Biochemist: A cysteine lies in this site, with a methionine one helical turn away. What surrounds them, and what faces them?

Structural biologist: A largely hydrophobic surface of the target, an OsmC family peroxiredoxin from Bacteroidota, faced by an 89-residue minibinder. Every structure and outcome we discuss is computed, not measured in an assay.

Biochemist: The target sequence is: MGTNPEELIGAAHAGCFSMQLSFLLNEAGFTADNIDTAASVNFLDGTIVSIELNLTATIPNIGDEKFQEIAMAAKAKCPISRLLNAEIILTAALV

The starting binder is: SSFADFFDDNDDDFDLFAFAESLVEGLIAVLVVQNPDLSDEEIAKKAFDAIKDVLKDQFPDKVDKFEKHFKKFLKDFDFDKIKKFVKNS

Here is the predicted structure of the unmutated complex.
């Protein structure tokens, strides 16, 4: 368990997003060399206000347009995203 | 750490259940924060259903083992610990 609630929730969200992303990439015919997701949970007075997902990935043969499409789909489909009332902000970059 | 490392499968070294336990804890934390009036049983059911849906899509051959494992895991889960943890943030 993380040291505080926002770290626990952030680690779980980053993990679930990354799992969903890897699955969708594989369905589309891509295999990532690296997926690095960090989650920043904005937690105020016991409330989740927003979550920022910051993704960097190395994926051979993918173009940026397809990458952004798949990353946005992963954000929408991952289980924690679907339970959240809060805004989820995704920043995704190929490196 | 890279999510791709969870699927770097050296056969029996894949630890899907440990990952899923961590995800269930996060799901429970979200549910407690957003639904302070839900009972432990209601929270457990929602968390279990969310994980089961993911497993049906991505690991359909593991759903039965997962279901048995996580019914036991959630039965023994310390909801009071999570609720105190959330309150003390």
């Amino acid at each position: 368990m993380g040291t505080n609630p926002e770290e626990l929730i952030g680690a779980a969200h980053a993990g679930c997003f990354s799992m969903q992303l890897s699955f969708l990439l594989n369905e589309a015919g891509f295999t990532a060399d690296n997926i690095d997701t960090a989650a920043s949970v904005n937690f105020l007075d016991g409330t989740i206000v927003s979550i920022e997902l910051n993704l960097t990935a190395t994926i051979p043969n993918i173009g940026d347009e397809k990458f952004q499409e798949i990353a946005m789909a992963a954000k929408a489909k991952c289980p924690i995203s679907r339970l959240l009332n809060a805004e989820i902000i995704l920043t995704a970059a190929l490196v | 750490s890279s999510f791709a490392d969870f699927f770097d499968d050296n056969d029996d070294d894949f630890d899907l259940f440990a990952f899923a336990e961590s995800l269930v804890e996060g799901l429970i934390a979200v549910l407690v924060v957003q639904n302070p009036d839900l009972s432990d049983e209601e929270i457990a059911k929602k968390a279990f259903d969310a994980i089961k849906d993911v497993l049906k899509d991505q690991f359909p051959d593991k759903v039965d083992k997962f279901e048995k494992h996580f019914k036991k895991f959630l039965k023994d889960f310390d909801f009071d610990k999570i609720k105190k943890f959330v309150k003390n943030s």

How do the binder mutations Phe3 to Thr, Val86 to His and Ser89 to Asn affect the bound state?

Structural biologist: They are predicted to destabilise it greatly, leaving no reliable pose. Originally, Ser89 rests against target Pro5 and Phe43, Val86 grazes both, and Phe3 has no lasting contact. Larger polar groups may fit that nonpolar patch poorly, but no mutation is isolated.

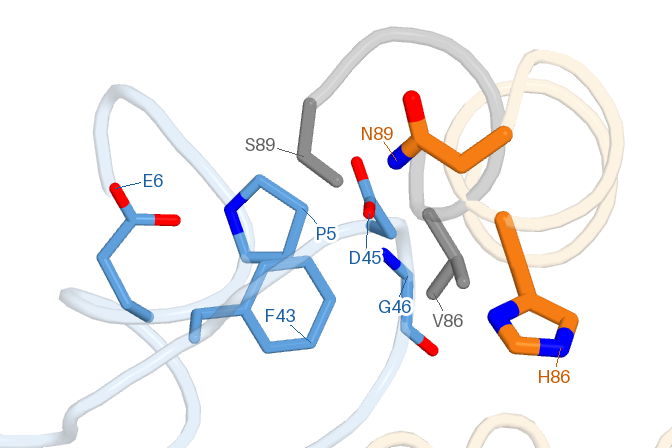
Ser89 to Asn and Val86 to His on the earlier pose near target Pro5 and Phe43, with old side chains gray, new ones orange and target residues blue. Dashes in these pictures mark polar contacts in a single prediction; only those that persist from model to model count as bonds in the text.

Biochemist: Is the binder worse than the starting design after Phe19 to Leu?

Structural biologist: Yes, predicted binding is far worse, with no dependable pose. The ring lies against target Gly15 and Met19. Glycine leaves room for a broad side chain, and in this design leucine may cover too little of it.

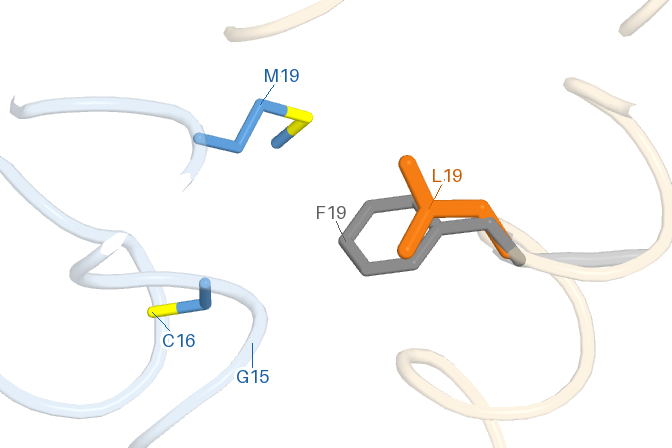
Phe19 to Leu beside target Gly15, Cys16 and Met19.

Biochemist: Does a variant with Glu25 to Asn, Gln58 to Val and Ser89 to Asp bind more tightly?

Structural biologist: No, less tightly in the prediction. Val58 keeps target Phe23 and adds Met19, but Asp89 leaves target Pro5 and Phe43, and Asn25 only brushes target Leu8. A charge beside that nonpolar patch could be the cost. The starting design stays.

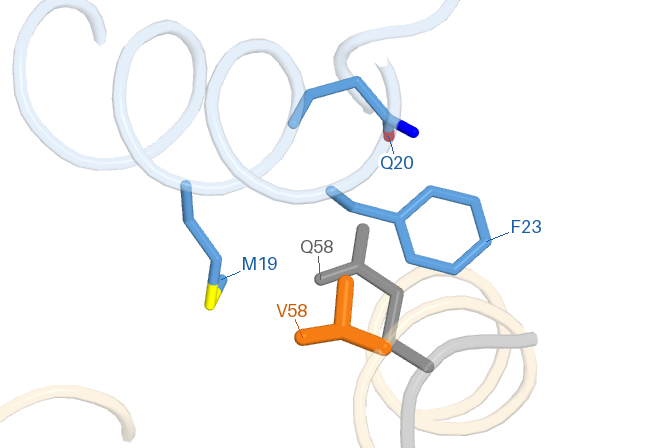
Gln58 to Val near target Met19, Gln20 and Phe23.

Biochemist: Are Glu25 to Ile, Lys81 to Met and Phe85 to Ile expected to increase affinity?

Structural biologist: No, a large decrease is expected, and the pose becomes uncertain. Lys81 originally meets target Met1, Glu25 grazes Met1 and Leu8, and Phe85 spreads across the target's N-terminal stretch. All three change together, so the cause is unresolved.

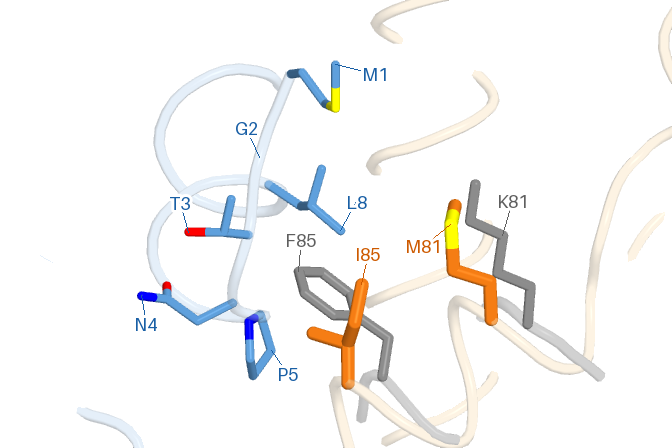
Phe85 to Ile and Lys81 to Met by target Met1, Pro5 and Leu8.

Biochemist: Does Ser22 to Met help or hurt?

Structural biologist: It helps, by the prediction, and becomes the best design so far. Serine, in the binder's first helix, hardly reaches target Ala12, whereas methionine settles against target Ala11. A long, flexible side chain probably fills space left by those small residues.

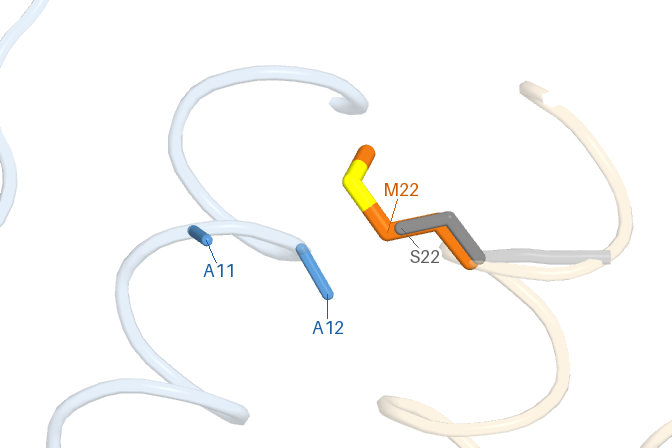
Ser22 to Met beside target Ala11 and Ala12.

Biochemist: Are Asp5 to Leu and Phe7 to Asp predicted to strengthen or weaken binding?

Structural biologist: Neither; predicted binding stays about the same. Both sit in the binder's N-terminal loop, without persistent target contact before or after. Neither is kept.

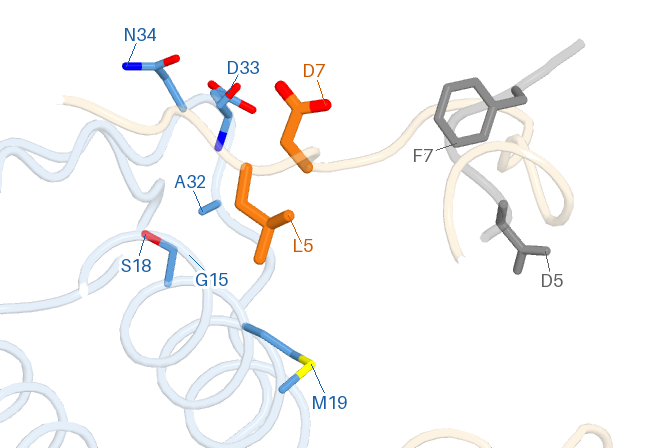
Asp5 to Leu and Phe7 to Asp near target Met19 and Asp33, with the old binder laid onto the new pose.

Biochemist: What do Phe19 to Val, Gln34 to Leu and Ser89 to Met do to the bound state?

Structural biologist: It is strongly destabilised in the model, with no trustworthy pose. Gln34 hydrogen-bonds to the backbone of target Leu83 and Asn85, which leucine's side chain cannot do. Valine also removes the ring over target Gly15, and methionine adds bulk by target Pro5. Any of these could contribute.

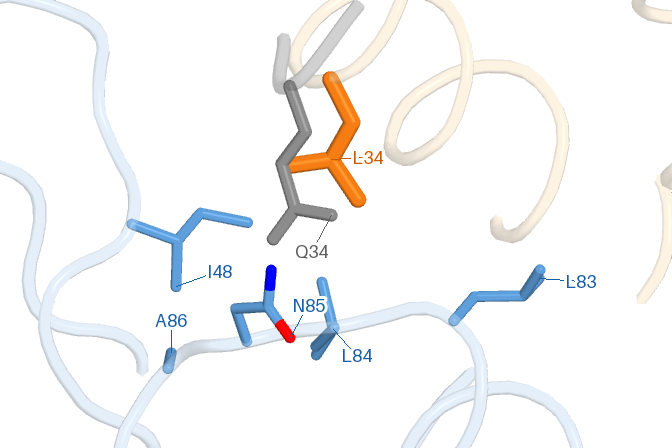
Gln34 to Leu near target Leu83, Leu84 and Asn85.

Biochemist: After Asp8 to Val, Val33 to Ile and Val54 to Phe, is it worse than the best design so far?

Structural biologist: No, it is predicted to bind better, and all three carry forward. Phe54, in the second helix, retains target Met19 and Pro79 and adds Cys16 and Gln20. Ile33 keeps target Phe43 and Ile48, while Val8 stays off the interface. Binder Glu25, Phe59 and Val86 also gain packing. Fuller hydrophobic coverage is a plausible reason, though the credit cannot be divided.

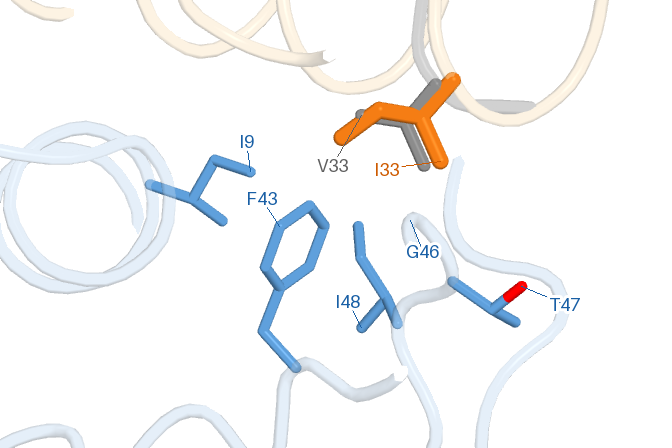
Val33 to Ile beside target Ile9, Phe43 and Ile48.

Biochemist: Do Phe59 to Tyr and Phe85 to Asp give tighter binding?

Structural biologist: No, modelled binding is about as tight, so neither is adopted. Tyr59 stays on target Met19. Asp85 retains only target Pro5 from the ring's broad footprint, while binder Val30 gains target Ile80. The contacts do not explain why that loss costs so little.

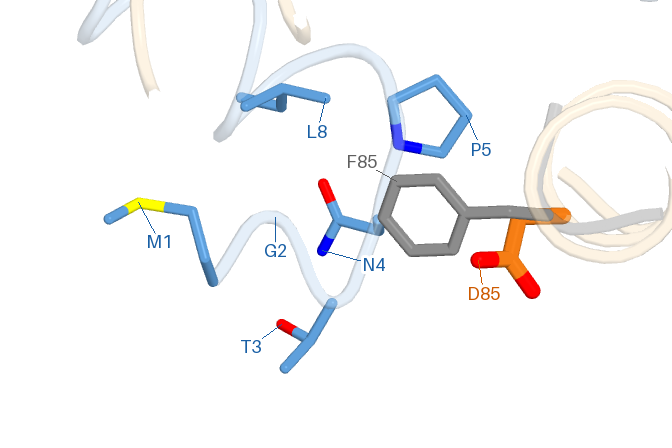
Phe85 to Asp by target Met1, Pro5 and Leu8.

Biochemist: Should we expect higher affinity from Ala4 to Phe, Phe54 to Lys and Asp57 to Trp?

Structural biologist: No, a steep fall is expected, and no convincing pose remains. Beforehand, Ala4 touches target Ile35 and Asp57 touches target Phe23. Lysine would put a charge where Phe54 covers target Cys16, Met19 and Pro79. That looks unfavorable, although either new ring might also crowd the interface.

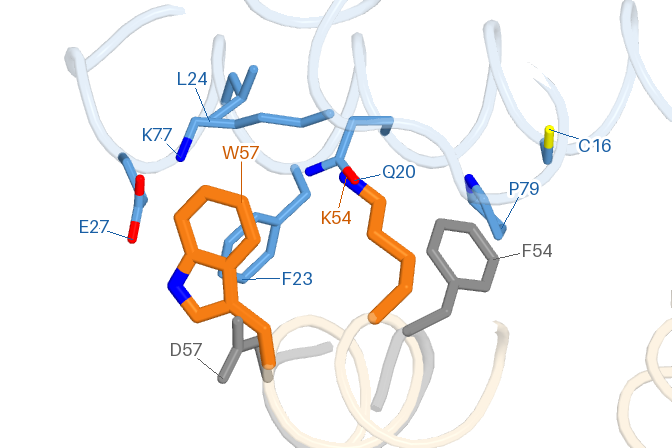
Phe54 to Lys and Asp57 to Trp on the earlier pose, near target Cys16, Phe23 and Pro79.

Biochemist: Does Phe19 to Leu with Gln58 to Leu help or hurt?

Structural biologist: Neither, in the prediction, so the pair is not kept. Leu19 holds target Met19 but loses Gly15, and binder Phe7 loses Met19. Leu58 meets target Met19 and Phe23, as glutamine does. Leu19 is far more costly in the starting design, so perhaps Met22, Phe54 or Leu58 now compensates.

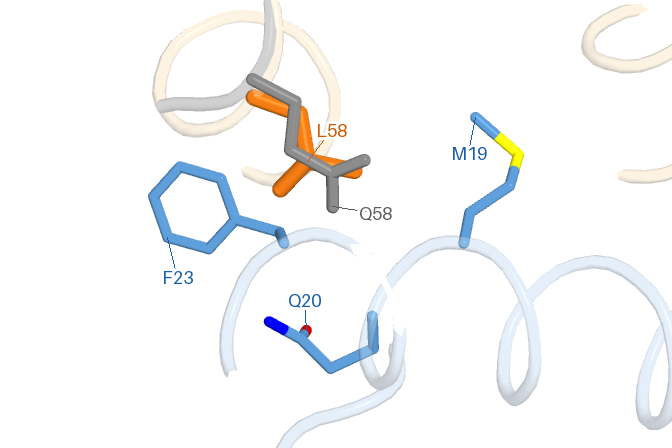
Gln58 to Leu near target Met19, Gln20 and Phe23.

Biochemist: Do Phe6 to Asn and Asp57 to Gln strengthen or weaken predicted binding?

Structural biologist: They are predicted to strengthen it, making this the best design so far. Gln57 keeps the contact with target Phe23 and adds a hydrogen bond to target Gln20, presumably because the longer, neutral amide can reach it. Position 6 has no stable contact either way, which points toward Gln57 without isolating it.

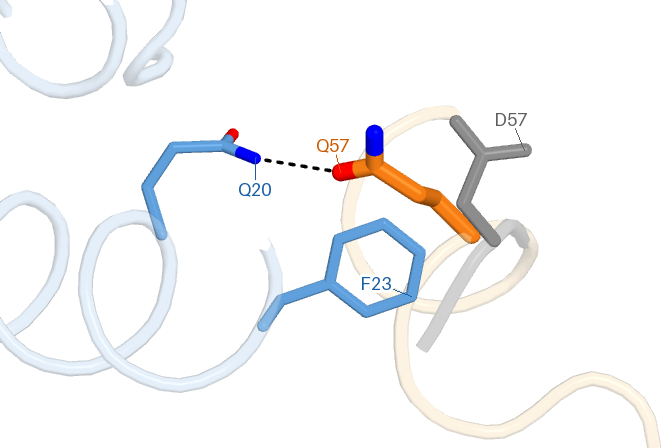
Asp57 to Gln beside target Gln20 and Phe23.

Biochemist: How does Phe7 to Asp alone affect the bound state?

Structural biologist: The computed bound state is essentially unaltered. Neither side chain holds onto the target here, and Phe7 stays.

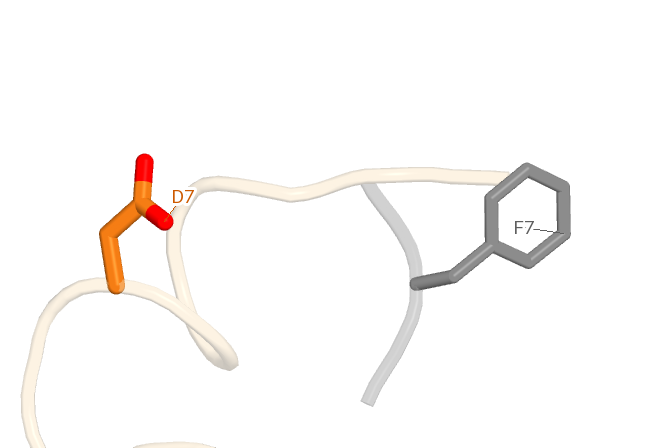
Phe7 to Asp, with the old binder laid onto the new pose and no target residue close enough to draw.

Biochemist: Is the binder worse after Ser2 to Asn, Val30 to Ile and Gln58 to Leu?

Structural biologist: No, predicted binding is about the same, and none carries forward. Ile30 adds target Ile80 to Ile9, Leu83 and Leu84, Leu58 keeps glutamine's partners, and position 2 stays unengaged. Valine may already fill its patch adequately.

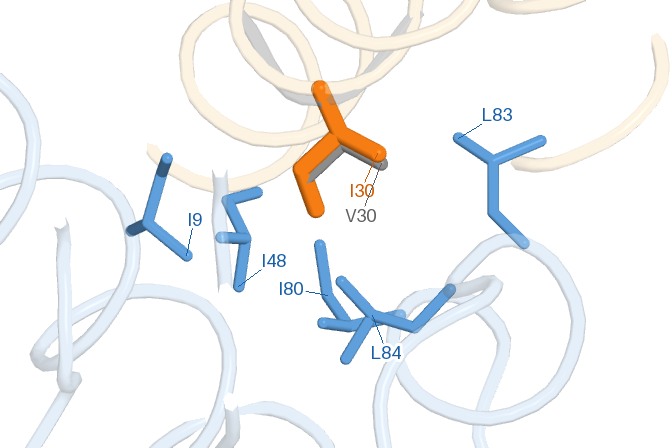
Val30 to Ile among target Ile9, Ile80, Leu83 and Leu84.

Biochemist: With Asp5 to Leu, Phe7 to Asp and Ala20 to Ile, does it bind more tightly?

Structural biologist: No, about as tightly in the model, so these are not retained. Leu5 now meets target Met19 and Ile35, forming a backbone hydrogen bond with the latter, and binder Ser1 engages target Glu7, Gly10 and Ala11. However, binder Val30, Phe54 and Gln58 lose target Leu83, Gln20 and Phe23, respectively. Gains and losses may cancel. Positions 7 and 20 remain unengaged.

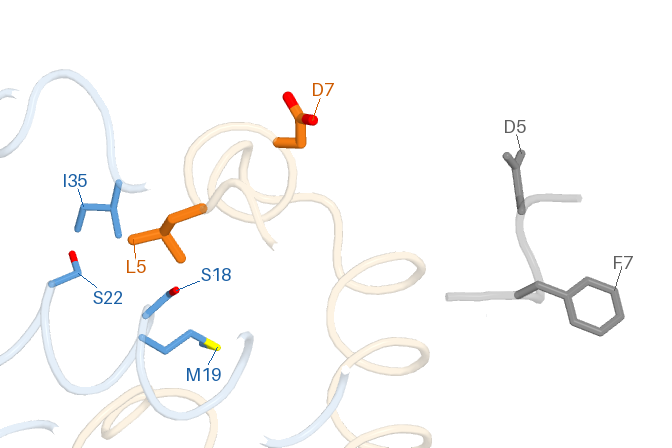
Asp5 to Leu and Phe7 to Asp near target Met19 and Ile35, with the old binder laid onto the new pose.

Biochemist: Is Ala4 to Ser expected to increase affinity?

Structural biologist: No change is expected. In this design, neither side chain at that loop position keeps contact with the target, and alanine stays.

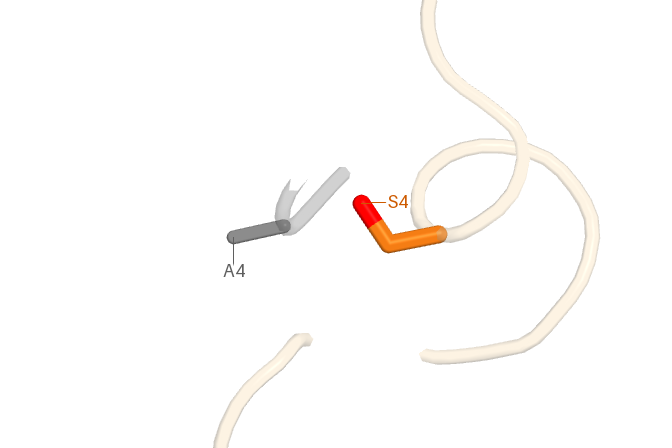
Ala4 to Ser, with the old binder laid onto the new pose and no target residue close enough to draw.

Biochemist: Which design is best overall?

Structural biologist: The one carrying Phe6 to Asn, Asp8 to Val, Ser22 to Met, Val33 to Ile, Val54 to Phe and Asp57 to Gln. It is predicted to bind far better than the start, with a confidently modelled interface.

Its sequence is: SSFADNFVDNDDDFDLFAFAEMLVEGLIAVLVIQNPDLSDEEIAKKAFDAIKDFLKQQFPDKVDKFEKHFKKFLKDFDFDKIKKFVKNS

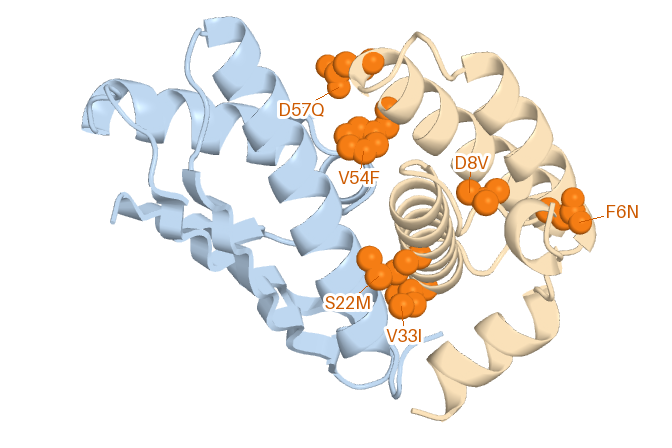
The final complex, with the target pale blue, the binder pale orange and side chains that differ from the start as orange spheres.

Biochemist: So what does this target want from a binder?

Structural biologist: The predictions favor broad hydrophobic coverage: aromatic rings at binder positions 19 and 54 around target Cys16 and Met19, and methionine at 22 against target Ala11. Aliphatic side chains at 23, 27, 30, 31 and 33 cover target Ile9, Phe43, Ile48, Ile80 and Leu83. Glutamines suit positions 34 and 57, hydrogen-bonding to the target's backbone and its Gln20, respectively.

They argue against shrinking Phe19 without support elsewhere. More tentatively, since those mutations come in groups, they disfavor charge at 54, losing Gln34 and replacing Ser89. Extra contacts alone do not ensure better predicted binding, and reworking the binder's N-terminal loop offers little by itself.